Target: pyridoxamine 5'-phosphate oxidase N-terminal domain-containing protein from Piscirickettsiaceae (possibly a single domain of it)

Target sequence: MKPAVDQIADDFHTYIASFQSAILATVNQSATPDASYAPILQQNGHFYIFISELAQHTENLMTTPTASLLFIEPEEDAGNLFARKRATIQVVARPIARTDADWPGLLDAMQAQLGEMISILRNLADFHLFELTPIKANFVKGFAQAYELEGDRLTAVQHRQGAGHRRVEDD

Starting minibinder: SSSDEEIEEILAKLVDELMEALEELVERKYKNGEISKKKKKKVERVLREIQELLEEAVESNSENAITTLIGIVMVLIMLIQIIL

A model of the two together, with the target as the first chain:
């Protein structure tokens, strides 16, 4: 029996909540991709990163404020490398200025979750806070268990059936 | 105590050495064309900010001076990794 839609959404949110960092895919204005990593704060359905102006992903998000987040199980935990448990989330980035009323509380939350290094970094003007707002997500629990999530707080679930794979012998 | 003062002096010297290492790394990467002039200037700005934090930590004589110096060391190592 297929899992209920509500259970898939719960499984997805439980899965991404287990991470303190994400892999980032960002692009510059010439569509050159960059793969990187950042520690994250997850709060009220949004993601927050605090990243150095010296890093390429910061330059990318300042000019092209779209990204994909990847949450993926380690290779050593995978029973099947072709179907590793994972979630991808399309996001839109917005810089949060140090003068924004929410800035201090978000940095306090990041410090509590991610550690005391934040207390040093928050004093460096070259570190930037970004809010990452989810647009849609893909969730793979295992082989043939792929779902899309959309809508407010990513709660509208569809099973991804018929992924469009062509079998060599079927031609 | 005198042991705390010795630890602070050791950490402050390590900070200075890491700042010099970062400066040398950035200069080398710039001369090799691996980083832009704009990125080199951003590193120089960050180093000035770190120098200010170092001076505040040393001058304050606060109970947290050692913790702050350790944090600065960790930040400098992270910045070196970003540039590498």
């Amino acid at each position: 029996m297929k899992p209920a839609v509500d259970q898939i959404a719960d499984d997805f949110h439980t899965y991404i909540a287990s991470f303190q960092s994400a892999i980032l895919a960002t692009v510059n204005q010439s569509a050159t991709p960059d793969a990187s990593y950042a520690p994250i704060l997850q709060q009220n359905g949004h993601f927050y990163i605090f990243i150095s102006e010296l890093a390429q992903h910061t330059e990318n998000l300042m000019t092209t404020p779209t990204a994909s987040l990847l949450f993926i199980e380690p290779e050593e935990d995978a029973g099947n490398l072709f179907a590793r448990k994972r979630a991808t989330i399309q996001v839109v980035a917005r810089p949060i200025a140090r003068t924004d009323a929410d800035w201090p509380g978000l940095l306090d939350a990041m410090q509590a979750q991610l550690g005391e290094m934040i207390s040093i970094l928050r004093n460096l003007a070259d570190f930037h806070l970004f809010e990452l707002t989810p647009i849609k997500a893909n969730f793979v629990k295992g082989f043939a268990q792929a779902y899309e999530l959309e809508g407010d707080r990513l709660t509208a679930v569809q099973h991804r059936q018929g992924a469009g794979h062509r079998r060599v012998e079927d031609d | 105590s005198s042991s705390d003062e010795e630890i602070e002096e050791i950490l402050a010297k390590l900070v200075d050495e890491l700042m010099e290492a970062l400066e040398e790394l950035v200069e080398r990467k710039y001369k090799n064309g691996e980083i832009s002039k704009k990125k080199k200037k951003k590193v120089e700005r960050v180093l000035r900010e770190i120098q200010e934090l170092l001076e505040e930590a040393v001058e304050s004589n606060s109970e947290n001076a050692i913790t702050t110096l350790i944090g600065i060391v960790m930040v400098l190592i992270m910045l070196i990794q970003i540039i590498l």

All structures and binding effects described here were predicted computationally rather than measured.

## Round 1

Predicted affinity (K39F+K42H+V75Y): a decline from the starting design, which remained the incumbent. On binder helix 2, K39 had hydrogen-bonded to the backbone of target L54, and K42 had formed a salt bridge with target E53. On helix 3, V75 had nestled against target M117, I120 and L121. The variant could not be placed reliably, so lost polar contacts and crowding by tyrosine were only possible explanations.

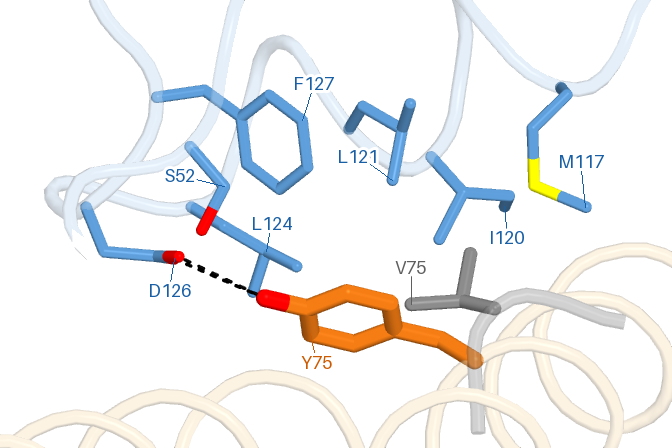
V75Y near target M117, I120 and L121, with the old side chain gray, the new one orange and target residues blue. These views use one predicted model apiece and draw its polar contacts as dashes; the text follows the consensus of the predictions, so the two can differ.

## Round 2

For K42T+R45K+V58I, modelled binding showed a gain over the incumbent. In helix 2, binder T42 replaced the salt bridge to target E53 with a hydrogen bond, while K45 lay against target A125, giving up arginine's bridges to target E53 and D126. Binder K39 gained a salt bridge with target E59, and binder V46 reached target L124. Position 58 made no lasting contact. The original bridges thus appeared dispensable, and all three replacements were kept.

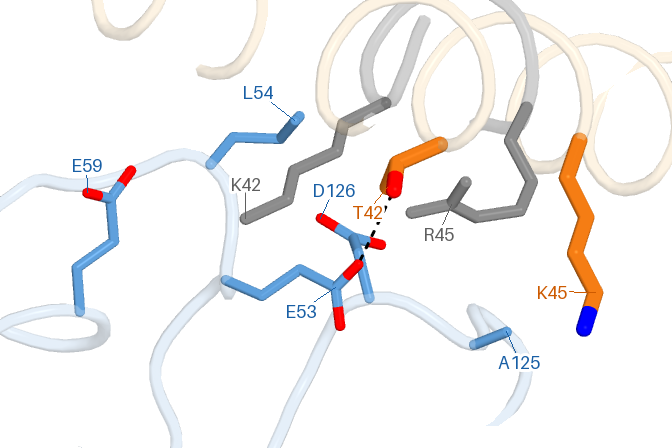
K42T and R45K with target E53, L54, E59, A125 and D126.

## Round 3

The K39I+E49I variant's affinity was predicted to sink far below the incumbent's. The helix 2 isoleucines still touched target L54 and L124, respectively, but their side chains could not form polar bonds. The hydrogen bonds to the target backbone at L54 and A125 disappeared, as did the salt bridge to target E59. These losses probably contributed to the drop, and the pair was discarded.

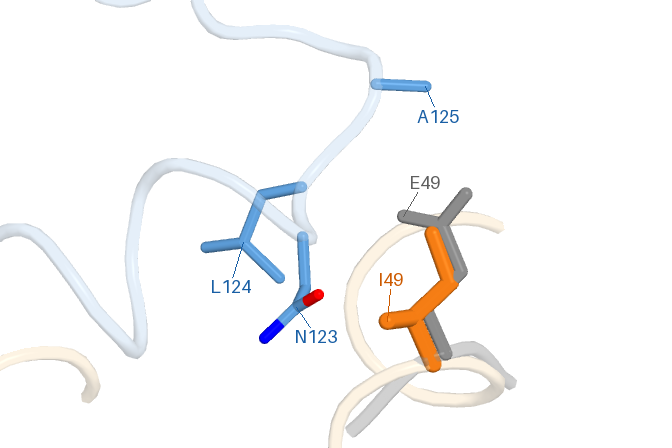
E49I beside target N123, L124 and A125.

## Round 4

Predicted affinity (V46A+L53Q+T67I): an improvement over the incumbent. Binder L53, in helix 2, had only grazed the target, whereas Q53 lay against target I120 and N123 and hydrogen-bonded to the I120 backbone. The smaller A46 drew back from target L124 and D126, and I67 in helix 3 had no stable contact. Binder I72 also met target I120. Glutamine's amide or the room freed by alanine may have helped, and the three replacements went forward together.

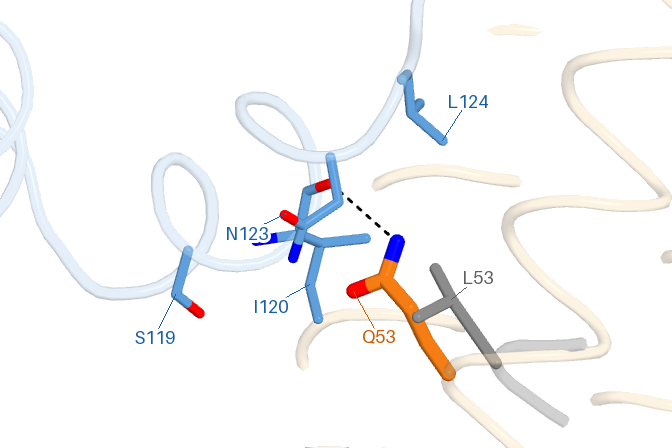
L53Q beside target I120, N123 and L124.

## Round 5

Binding was modelled for G71A+L84Q, and the result was a gain over the incumbent. In helix 3, binder G71 had scarcely reached target I120, but alanine's methyl group rested on target E116 and I120. Position 84, at the binder's end, had no persistent contact before or after. Binder I50 and I83 picked up target L124 and L54, respectively, and binder Q53 hydrogen-bonded to target N123. Alanine plausibly filled a gap and steadied the helix, although it was not tested alone. Both replacements were kept.

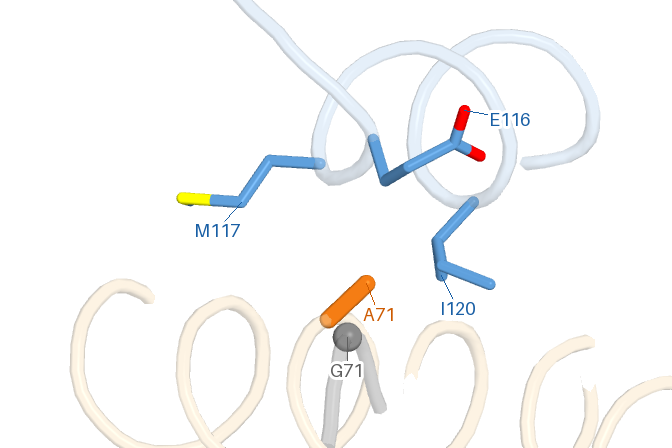
G71A with target E116, M117 and I120.

## Round 6

The A71R+M78W variant's computed affinity fell far below the incumbent's. Binder R71 added a salt bridge to target E116 and a hydrogen bond to target S119, but W78, also in helix 3, lost methionine's contact with target L121. On helix 2, T42 let go of target E53 and K45 of target A125. The bulkier side chains may have shifted the binder enough to outweigh the new bonds, and neither was retained.

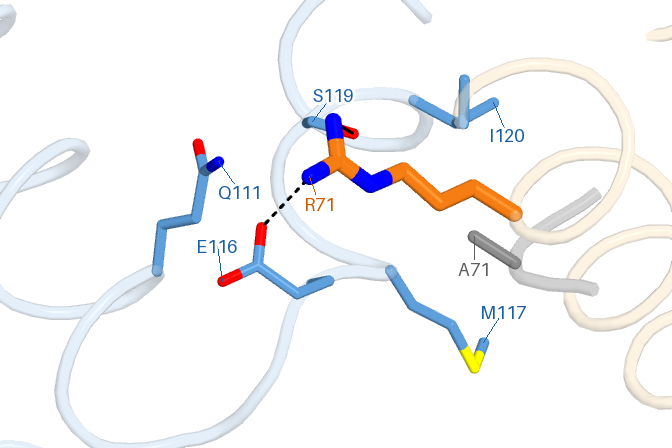
A71R near target E116, S119 and I120.

## Round 7

Predicted affinity (A46R+M78T): a steep decline from the incumbent, which stayed in place. Binder A46 had sat at the edge of target L124 and D126, and M78 had covered target M117, L121 and F127. No dependable bound structure emerged. Arginine may have been too large despite the nearby acid, or threonine too short for the hydrophobic patch.

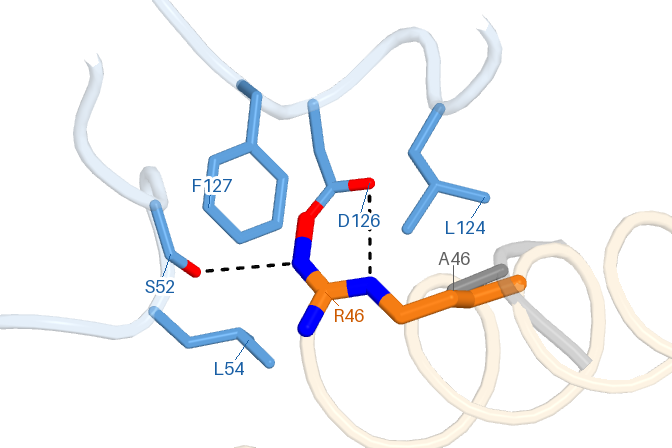
A46R near target L54, L124 and D126.

## Round 8

For T68L+M74G, modelled binding was about at parity with the incumbent. In helix 3, binder L68 met target E116, where threonine had only brushed target I120, while G74 gave up most of methionine's contact with target M117. Binder E49 lost its hydrogen bond to target A125 but also escaped the like charge of target D126. Gains and losses may have cancelled, and the pair was not adopted.

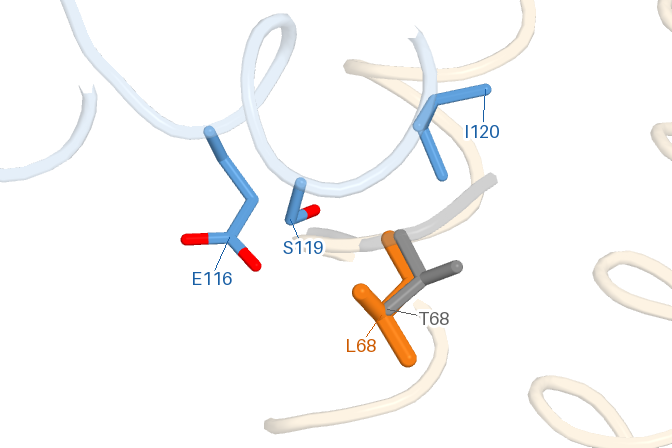
T68L with target E116, S119 and I120.

## Round 9

The K39E+I82V variant's affinity was expected to stay roughly level with the incumbent's. Binder E39 still touched target L54 but lost the hydrogen bond to its backbone, and the shorter V82 in helix 3 kept target L54 but not A55. Binder T42 and I50 also lost contacts. The contacts did not explain why this cost so little, but lysine at 39 appeared not to be essential. The incumbent stood.

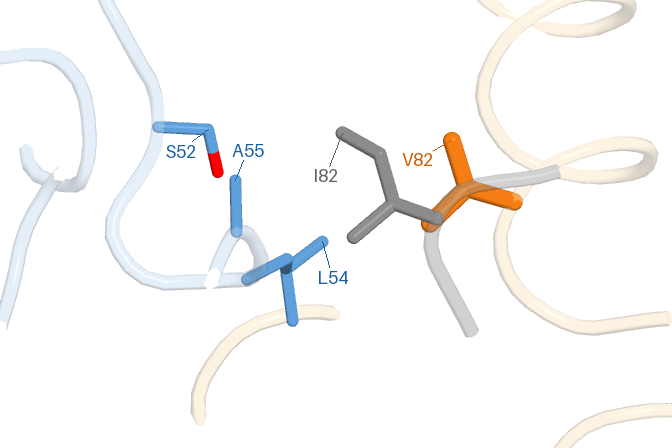
I82V beside target S52, L54 and A55.

## Round 10

Predicted affinity (I72N+L79G): a large decline from the incumbent. Along helix 3, binder I72 had leaned on target I120, and L79 had lightly touched target L54 and F127. The variant's position on the target was uncertain, and it was dropped. Both replacements removed hydrophobic surface, and glycine may also have loosened the helix.

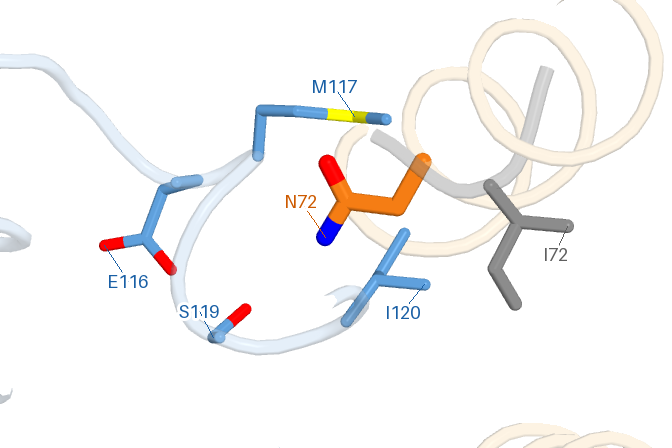
I72N near target M117 and I120.

## Round 11

Binding was modelled for K39E+A46L+A71F, and the result was a heavy loss relative to the incumbent. No trustworthy complex was obtained, and nothing was carried forward. Since K39E had been tolerated in round 9, the likelier cause was crowding, whether by binder L46 near target L124 and D126 or by binder F71 against target E116 and I120.

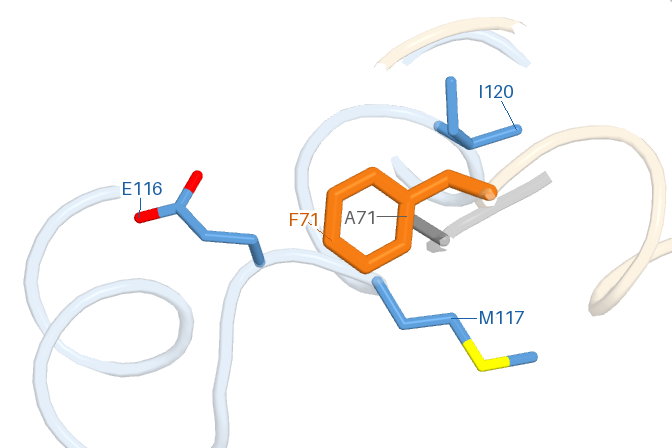
A71F with target E116, M117 and I120.

## Round 12

The V43A+M78L variant's affinity was predicted to rise above the incumbent's. In helix 2, binder A43 still reached target L54 with less bulk. Binder L78 kept target M117 and L121 and released F127, which the neighbouring binder L79 took up. Binder K45 lost target A125. Compact, helix-friendly side chains may have let the surfaces settle together, though neither replacement was isolated. Both joined the incumbent.

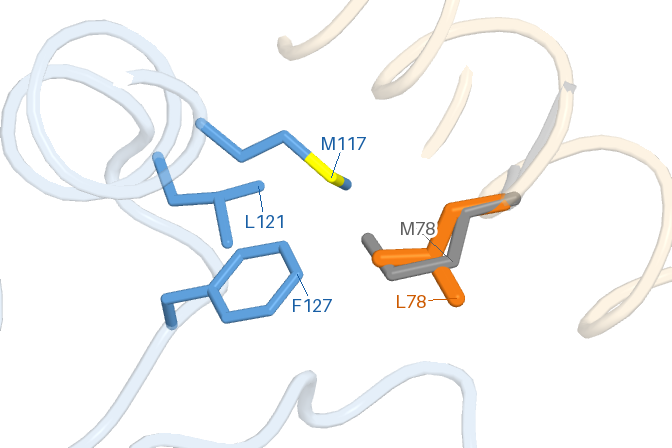
M78L with target M117, L121 and F127.

## Round 13

Predicted affinity (A43E+A46V+I67F): a sharp decline from the incumbent. The variant had no reliable binding geometry and was set aside. Binder E43 would have put a charge against hydrophobic target L54, and F67 a ring where isoleucine had come to rest on target E116. Valine at 46 had been accommodated in the early designs, so the drop could not simply be assigned to it.

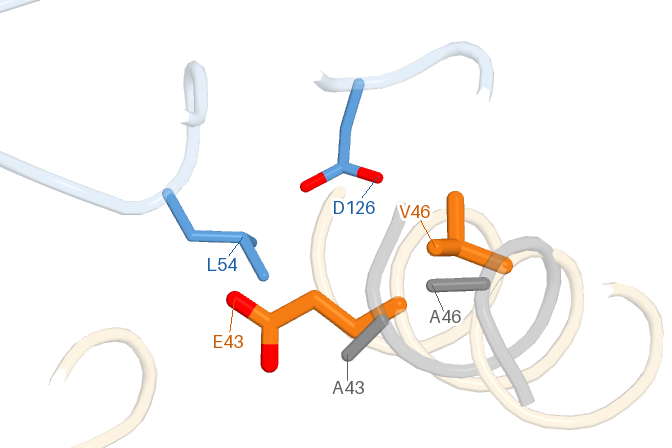
A46V and A43E laid onto the earlier design's pose, near target L54 and D126.

## Round 14

For A46H+E49L+V75W, computed binding showed a large loss relative to the incumbent. Binder H46 gained a hydrogen bond to target D126, but L49 lost the one to the target A125 backbone and hardly reached target L124. Binder W75 traded target L121 for L124. Binder A43, I50 and Q53 lost interactions too, suggesting that added bulk had displaced helix 2. None of the replacements was kept.

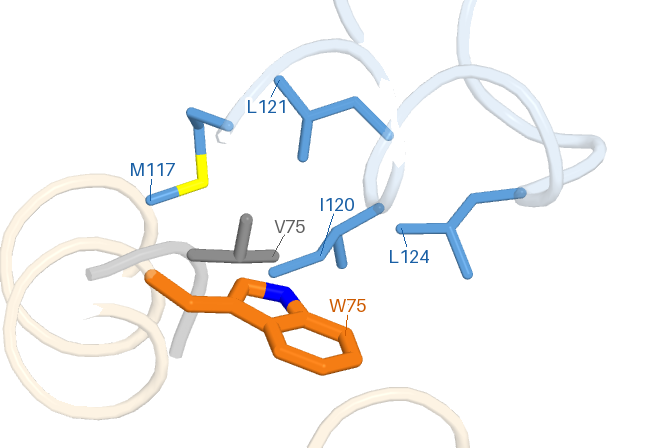
V75W among target M117, I120, L121 and L124.

## Round 15

The E49K+A71P variant's predicted affinity sank below the incumbent's. Binder K49 removed the like-charge pairing with target D126 and lay along target N123 and L124, but gave up the hydrogen bond to target A125. Binder P71 lost target I120 and may have distorted helix 3, while K39 lost its bond to the target L54 backbone. Any relief of repulsion apparently fell short of these costs, and the pair was discarded.

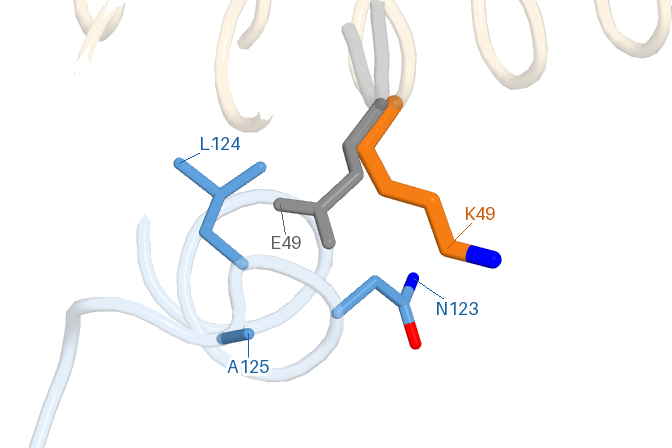
E49K beside target N123, L124 and A125.

## Round 16

Predicted affinity (A46I+I83E): a large decline from the incumbent, which was retained. The bound arrangement could not be established with confidence. Branched isoleucine at binder position 46 may have crowded target L124 and D126, while glutamate at 83 in helix 3 put a charge where isoleucine had rested on target L54.

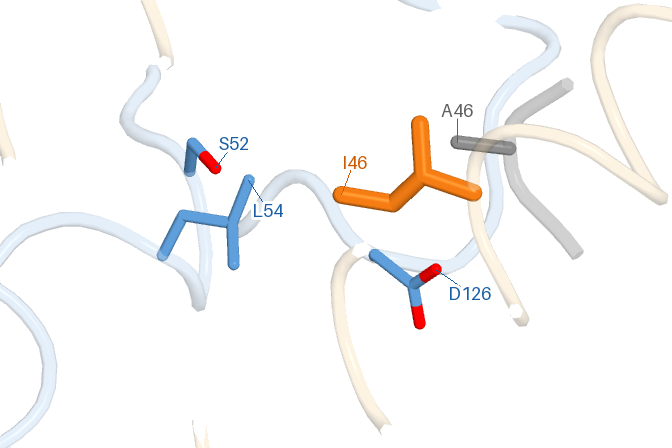
A46I near target S52, L54 and D126.

## The resulting design

The best design came from round 12 and carried K42T+V43A+R45K+V46A+L53Q+V58I+T67I+G71A+M78L+L84Q. It was predicted to bind far better than the start, with a confidently modelled interface.

Final sequence: SSSDEEIEEILAKLVDELMEALEELVERKYKNGEISKKKKKTAEKALREIQEQLEEAIESNSENAIITLIAIVMVLILLIQIIQ

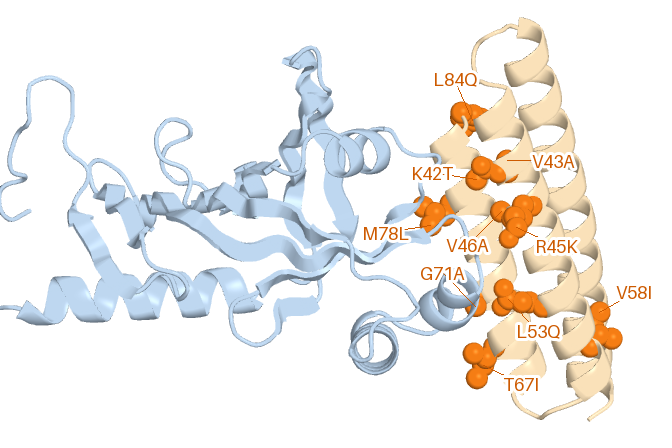
The final complex, with the target pale blue, the binder pale orange and side chains that differ from the start as orange spheres.

## What the predictions favored

The predictions favored a hydrophobic face on binder helix 3, with I72, M74, V75, L78 and L79 covering target M117, I120, L121 and F127. Binder A43, I82 and I83 gathered around target L54, and binder I50 met target L124. Polar side chains on helix 2 bonded to the target backbone: K39 to target L54, E49 to target A125 and Q53 to target I120. The bonds from K39 and E49 could each be lost in an otherwise level variant, whereas a variant lacking both fared far worse.

Alanine was preferred at binder positions 43, 46 and 71. The predictions argued against bulk at 46 and 71, aromatic rings at 75 and 78, charges at 43 and 83, and stripping hydrophobic side chains from 72 and 79, although each preference was inferred from combined replacements. Overall, a close fit of small and medium side chains appeared to matter more than additional salt bridges.